Minibinder design against an archaeal PsbP C-terminal domain-containing protein

The target is the PsbP C-terminal domain-containing protein from Candidatus Bathyarchaeota archaeon.

Target sequence: MYSLFSIYNFKLNYPVNWRVKLSENASLLDGNVVFFDPEGKASICVTWGELEKAKEKYSSAKDHAQGSLSKMVNEKTTYKTIKVIAQDSIQVNNHKAYLNHIELSILKFGLIPLFPKSVLHSLISIFIHCEESQRFFVIIGDSHPNDYKDLEEKLHYALKSFNCHLPIETIEVLK

Starting binder: MKMTEEEIERELEELERQYLHFGISYFSDDEELRREYRRLMEEYKRAGGKGAEEHLRKLEEFLEKAERRHR

This is the structural model for those sequences.
């Protein structure tokens, strides 16, 4: 069962009963929304921003995805044991997109501070540069690797429903 | 209103996940995230939870790294 997020001229289906956390200053041009599994096992995140800002560093969604991975690899005190599972060009509703699938561990605060724990993440990140709305989007599925199959199914459904801009006719309705 | 330790722990886990997502995406303004870390540091002190000082130290280190002007 899925609910629809349809704000700021983009849409995405997300699992029912997942908590929605929208960034404080979200707007049409930039923002962030995270959908949290109530048990804390997974999340799906959408970050959007002005395409021009992404173009300052990255000429394409592929360059953006490759730059993101390179930055994570170079932050060794933060991201540990990075394993690249896949990097692929894909299509998301008539938009070229680029996918990074990685596994990594992050040292996390624990209830017993003297014995910090490595927390393992399976991250699938989809980078989209949308010329129509002049925005970039990064859609991230995040879970423990043991929960990845369940997350992947939910993320796949979300991506099938994703649209990074609404038709002009819809703009009149939103007035 | 005083947050419970369970509420603080949940929000900390959510913020750590958000920070990870921020590092992956081109999200240029992390001021909201830094503000939330500072707020949770104060709530955690107020709750007096076991290991609070070490958690606050690690959050402070994390915040300083995020604000590093090394670029």
């Amino acid at each position: 069962m899925y609910s629809l997020f349809s704000i700021y001229n983009f849409k995405l289906n997300y699992p029912v009963n997942w908590r929605v956390k929208l960034s404080e200053n979200a707007s049409l041009l930039d923002g962030n929304v995270v959908f949290f599994d109530p048990e804390g096992k997974a999340s799906i995140c959408v970050t959007w921003g002005e395409l021009e800002k992404a173009k300052e560093k990255y000429s394409s969604a592929k360059d953006h995805a490759q730059g993101s991975l390179s930055k994570m690899v170079n932050e060794k005190t933060t991201y540990k044991t990075i394993k690249v599972i896949a990097q692929d060009s894909i299509q998301v509703n008539n938009h070229k997109a680029y996918l990074n699938h990685i596994e990594l561990s992050i040292l996390k605060f624990g209830l017993i501070p003297l014995f910090p724990k490595s927390v393992l993440h399976s991250l699938i990140s989809i980078f989209i540069h949308c010329e129509e709305s002049q925005r970039f989007f990064v859609i991230i599925g995040d879970s423990h690797p043991n929960d990845y199959k369940d997350l992947e199914e939910k993320l796949h459904y979300a991506l099938k429903s994703f649209n990074c801009h609404l038709p002009i006719e819809t703009i009149e309705v939103l007035k | 209103m005083k947050m419970t330790e369970e509420e603080i722990e949940r929000e900390l886990e959510e913020l750590e996940r958000q920070y990870l997502h921020f590092g992956i995406s081109y999200f240029s303004d992390d001021e909201e995230l830094r503000r939330e870390y500072r707020r949770l540091m104060e709530e955690y002190k107020r709750a007096g939870g076991k290991g609070a000082e070490e958690h606050l130290r690690k959050l402070e280190e994390f915040l300083e790294k995020a604000e590093r002007r090394h670029r």

All structures and binding outcomes here are predicted rather than measured.

For the E14D/L20V mutant, predicted affinity stays about level with the starting binder. Both mutations shorten side chains in helix 1 while keeping their character, one acidic and one hydrophobic. Neither binder can be placed reliably on the target, so contacts offer no explanation. The starting binder remains the baseline, the design on which the next mutant is built.

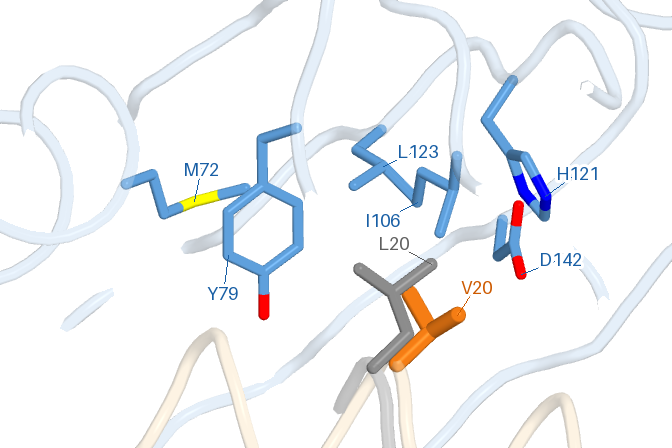
L20V near target Y79, I106 and L123, with the old side chain in gray, the new one in orange and target residues in blue. Each close-up shows one of several predicted models, with close polar atoms joined by dashes; the description keeps to bonds found in a majority of the models.

In the E14V/H21L/K50H mutant, the modelled interaction is weakened. Two polar residues in helix 1 become hydrophobic, and a loop lysine becomes histidine. There is still no dependable binding geometry from which to read a cause, and the mutations are dropped.

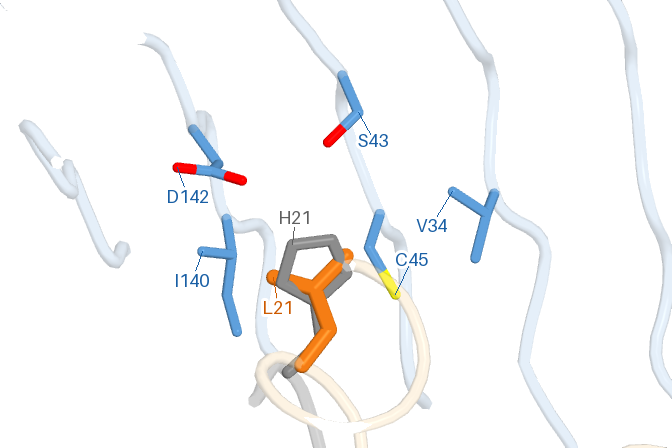
H21L near target V34, C45, I140 and D142.

The G23M/H55R mutant is expected to bind more strongly than the baseline. The binder now takes up a defined position. Its M23, in helix 1, grazes target K71 and Y79, while R55, in helix 3, hydrogen-bonds to the backbone of target F109. Methionine may steady the helix better than glycine, and arginine has the reach to engage a target loop, but their contributions cannot be separated. This becomes the baseline.

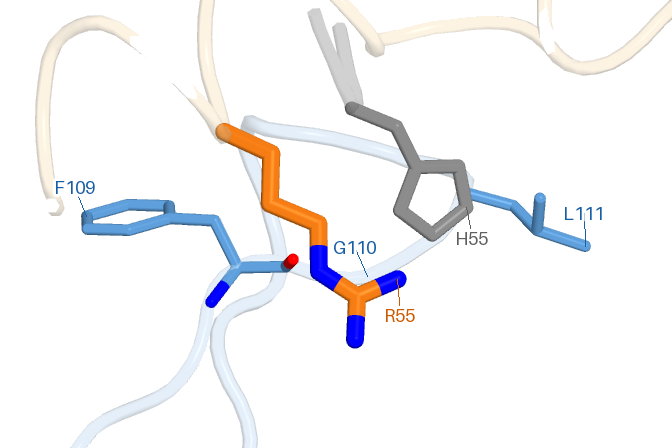
H55R beside target F109, G110 and L111.

For M23L/I24N/G51M/R69N, predicted affinity falls, and the binder's placement becomes uncertain again. In the baseline, binder M23, G51 and R69 make only glancing contacts, whereas I24 in helix 1 sits against target M72, L123 and I140 and makes a backbone hydrogen bond to target S68. A polar asparagine in that hydrophobic patch is the likeliest cause, though it is not tested alone. The baseline stands.

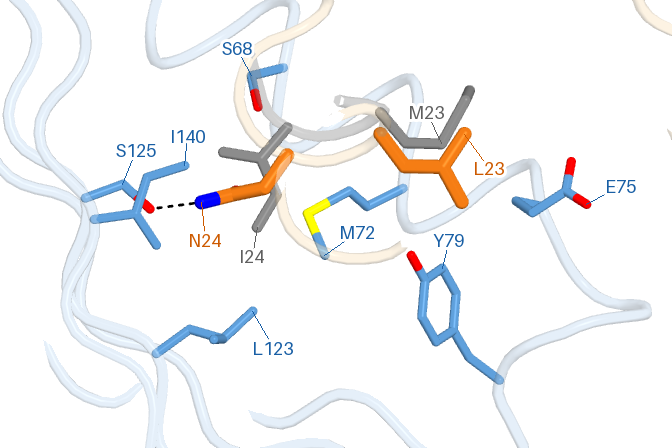
I24N and M23L among target S68, M72, Y79, L123 and I140.

In the Q18E/H21F/F22Y/F62R mutant, the computed interaction is strengthened. In helix 1, binder Q18 lies against target K21, V34 and F36, and its replacement E18 forms a salt bridge with that lysine. Binder F21 gives up the histidine's hydrogen bond to target D142, keeps the packing against C45, I140 and D142, and adds V34. Binder Y22 brushes target K71, while position 62 loses its contact with target T78. The charge pair and a nonpolar ring on largely hydrophobic strands plausibly help, but the whole binder also shifts. All four mutations carry forward.

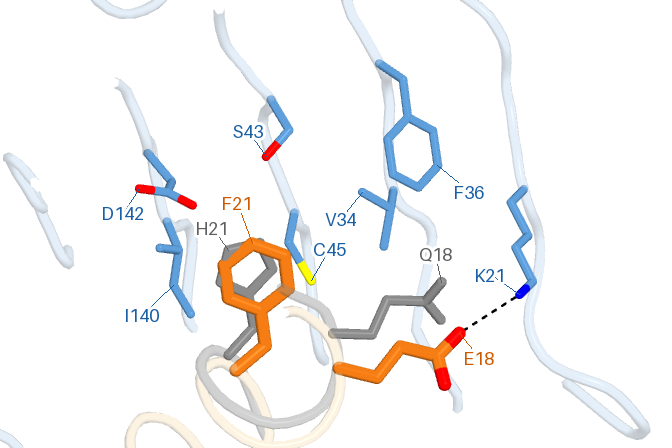
H21F and Q18E with target K21, V34, F36, C45, I140 and D142.

The E13D/Y26G/R69L mutant is predicted to bind more tightly than the baseline. Binder D13 keeps the salt bridge to target K108, though not the packing. Loop residue Y26 loses its contacts with target T47, F136 and K71, leaving a glycine that just reaches target K57. In helix 3, L69 rests on target E75, where the arginine had no lasting contact. The binder shifts again, and its R17 gains a salt bridge to target D142 and a hydrogen bond to the target G40 backbone. A more flexible loop may permit this seating. The mutant becomes the baseline.

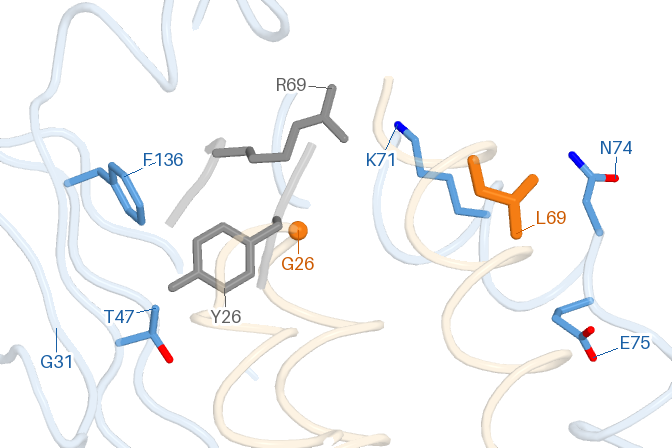
Y26G and R69L with target T47, K71, E75 and F136.

For F21Q/S25P, predicted affinity falls sharply, and no reliable placement survives. Glutamine removes the ring that covers target V34, C45 and I140. Proline replaces a serine that fits against target T47 and V138 and makes a backbone hydrogen bond to target H64, and it may also distort helix 1. Either could be damaging, and neither is kept.

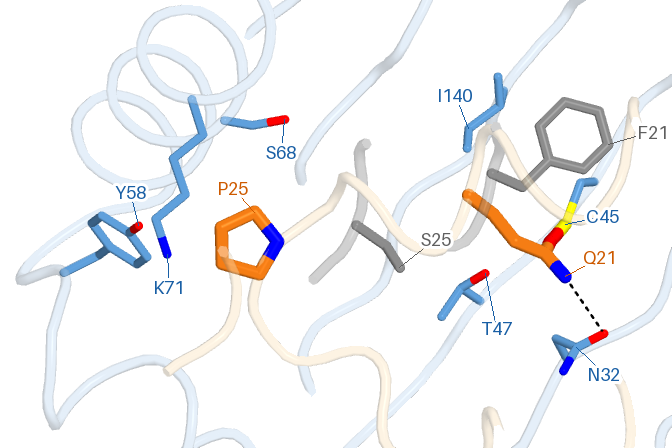
F21Q and S25P near target C45, T47, S68 and I140.

In the K65P mutant, the modelled interaction is weakened. Binder K65 forms a salt bridge with target E75 and a hydrogen bond with target T77, whereas proline only skims E75. This single mutation shows that the position matters, although the cost could come from the lost bonds, a disturbed helix 3, or both. Lysine stays.

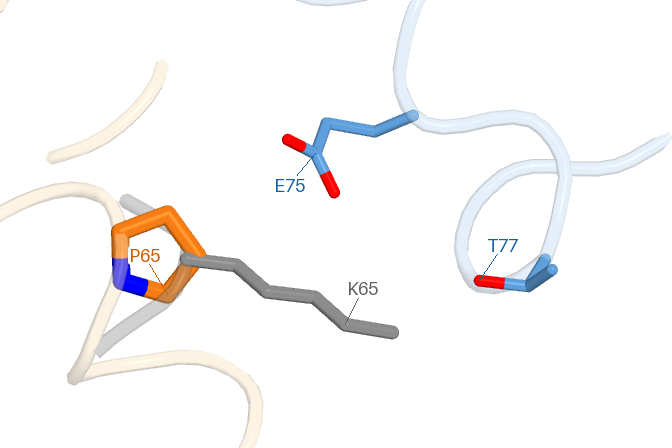
K65P beside target E75 and T77.

The L59F mutant is expected to bind more strongly than the baseline. Neither side chain at this helix 3 position holds a consistent target contact in this comparison, so direct contacts do not explain the gain. Binder R17 picks up a hydrogen bond to target S43, perhaps because the larger ring adjusts how the helices sit together. F59 is retained.

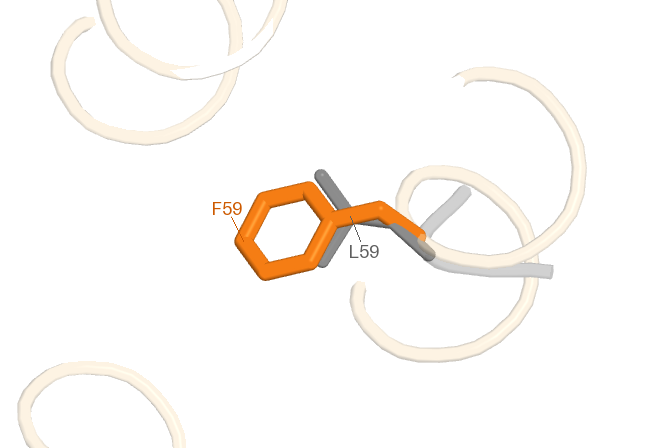
L59F, with no target residue close enough to be drawn.

For E18M/F27L/R35E/L69R, computed affinity drops steeply. Two salt bridges disappear, from binder E18 to target K21 and from binder R35, in helix 2, to target E24. Loop residue 27 keeps target F136 but trades K53 and A54 for T47. Binder R69 gains a salt bridge to target E75 and a hydrogen bond to the N74 backbone, and binder E11 takes over target K21, yet these evidently do not compensate. The lost charge pairs and aromatic packing may share the blame. The baseline is unchanged.

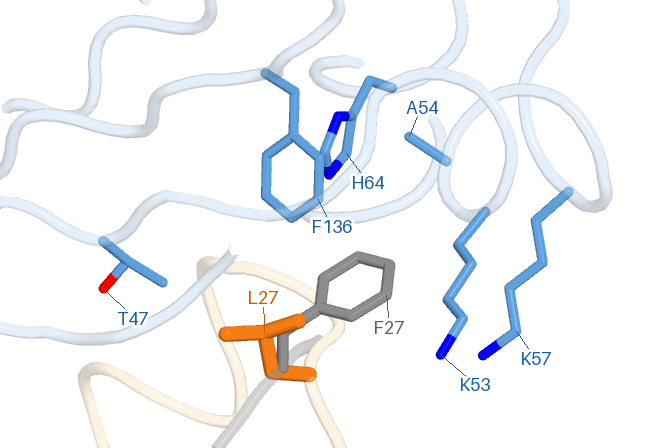
F27L among target T47, K53, A54 and F136.

In the E14L/L20Y mutant, the predicted interaction is weakened. Binder L14 still touches target F36 but cannot keep the salt bridge to target R19. Binder Y20 adds hydrogen bonds to target H121 and D142, while both it and binder I24 lose contact with target L123. The new polar bonds may be poor payment for a charge pair and close hydrophobic fit. Both mutations are set aside.

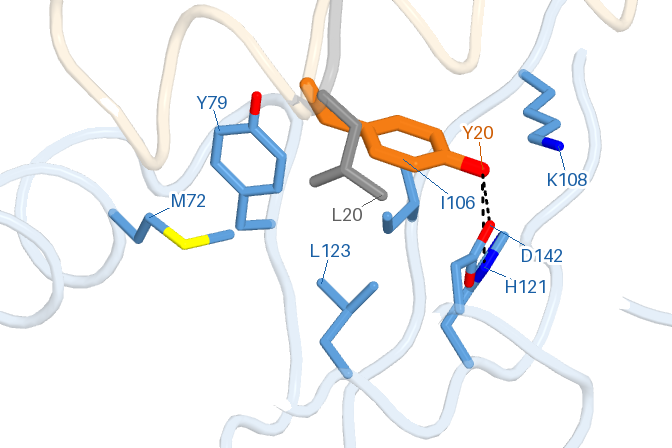
L20Y with target Y79, I106, H121, L123 and D142.

The F21W/R35I/K58E mutant is expected to bind more weakly than the baseline. Binder W21 still covers target V34, C45 and I140 but loses D142, and I35 gives up the salt bridge to target E24. Binder position 58 has no stable contact either way. Tryptophan may be too bulky, as binder E14 and R17 also lose contacts, but the missing salt bridge is an equally reasonable explanation. None of the three is kept.

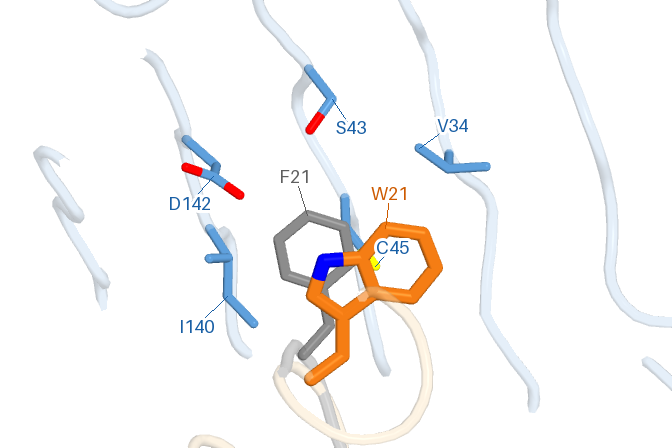
F21W against target V34, C45, I140 and D142.

For S28G/K58R, predicted affinity rises. The local changes are small: binder loop residue 28 loses a faint contact with target N32, and R58 in helix 3 gains one with target P113. Elsewhere, binder E18 settles against target F36, and binder M23 against target K71 and M72. The benefit may therefore come indirectly, through the seating of helix 1. Both mutations enter the baseline.

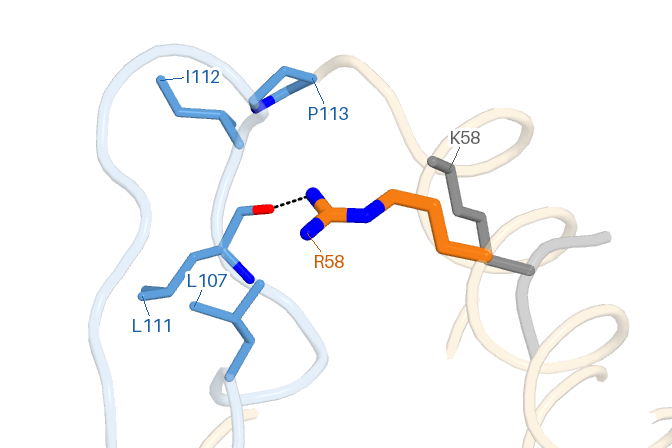
K58R near target L107, L111, I112 and P113.

In the R55W/R62K mutant, the modelled interaction is weakened. Binder W55 lies against target F109 and G110 but loses the arginine's hydrogen bond to the G110 backbone. Binder R62, uninvolved when first introduced, by now contacts target T78, I106 and F109 and hydrogen-bonds to the L107 backbone; lysine keeps none of this. Arginine's long, flat, donor-rich side chain seems to suit this stretch of target backbone, though the two positions are not tested separately. Both arginines stay.

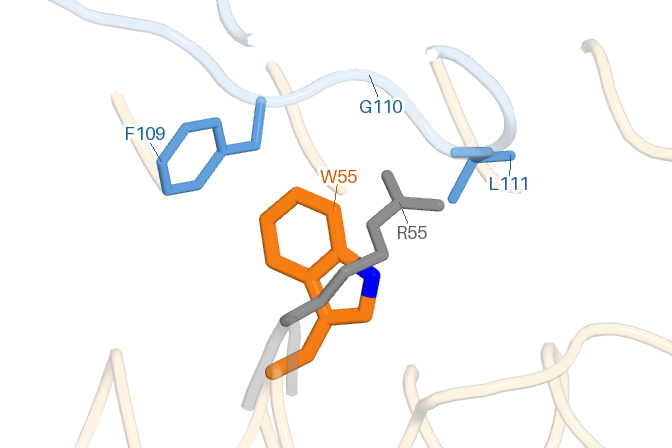
R55W beside target F109, G110 and L111.

The K65R mutant is predicted to bind about as well as the baseline. Arginine reproduces the packing and salt bridge with target E75 and the hydrogen bond to target T77, suggesting that either long, basic side chain serves. With no clear gain, K65 stays.

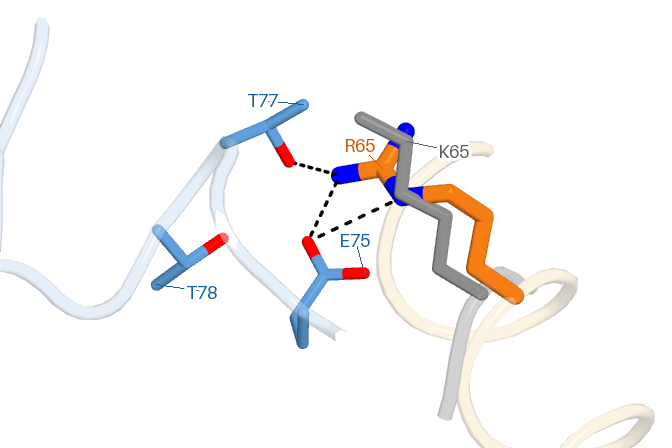
K65R beside target E75, T77 and T78.

The best design overall is the baseline reached with S28G/K58R, which is predicted to bind far better than the start. It carries E13D/Q18E/H21F/F22Y/G23M/Y26G/S28G/H55R/K58R/L59F/F62R/R69L.

Final binder: MKMTEEEIERELDELEREYLFYMISGFGDDEELRREYRRLMEEYKRAGGKGAEERLRRFEERLEKAERLHR

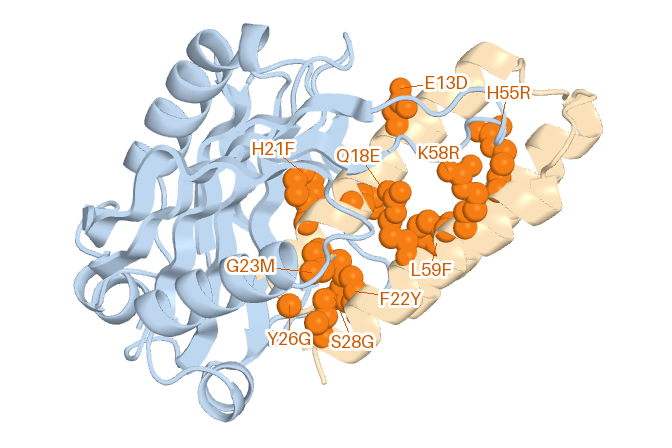
The final complex, with the target in pale blue, the binder in pale orange and side chains that differ from the start as orange spheres.

The predictions favor a binder whose first helix presents a hydrophobic face: L20 against target Y79 and H121, F21 against target V34, C45 and I140, and M23 and I24 around target M72. A small S25 fits against target T47 and V138, and the following loop, with glycines at 26 and 28, sets aromatic F27 against target A54 and F136.

Around this core, they favor complementary charges. Acidic binder residues 13, 14 and 18 pair with target K108, R19 and K21 respectively, and binder E36 also reaches K21. Binder R17 and R35 pair with target D142 and E24. Helix 3 does best with arginines at 55 and 62 for the backbone of target G110 and L107, lysine or arginine at 65 for target E75 and T77, and phenylalanine at 59, which meets target F109 in the final model.

The predictions argue directly against proline at binder position 65. Less certainly, because these mutations come in groups, they disfavor proline at 25, polar amides at 21 or 24, larger rings at 20 or 21, leucine at 27, replacing the arginines at 55 and 62, and removing the charges at 14, 18 or 35.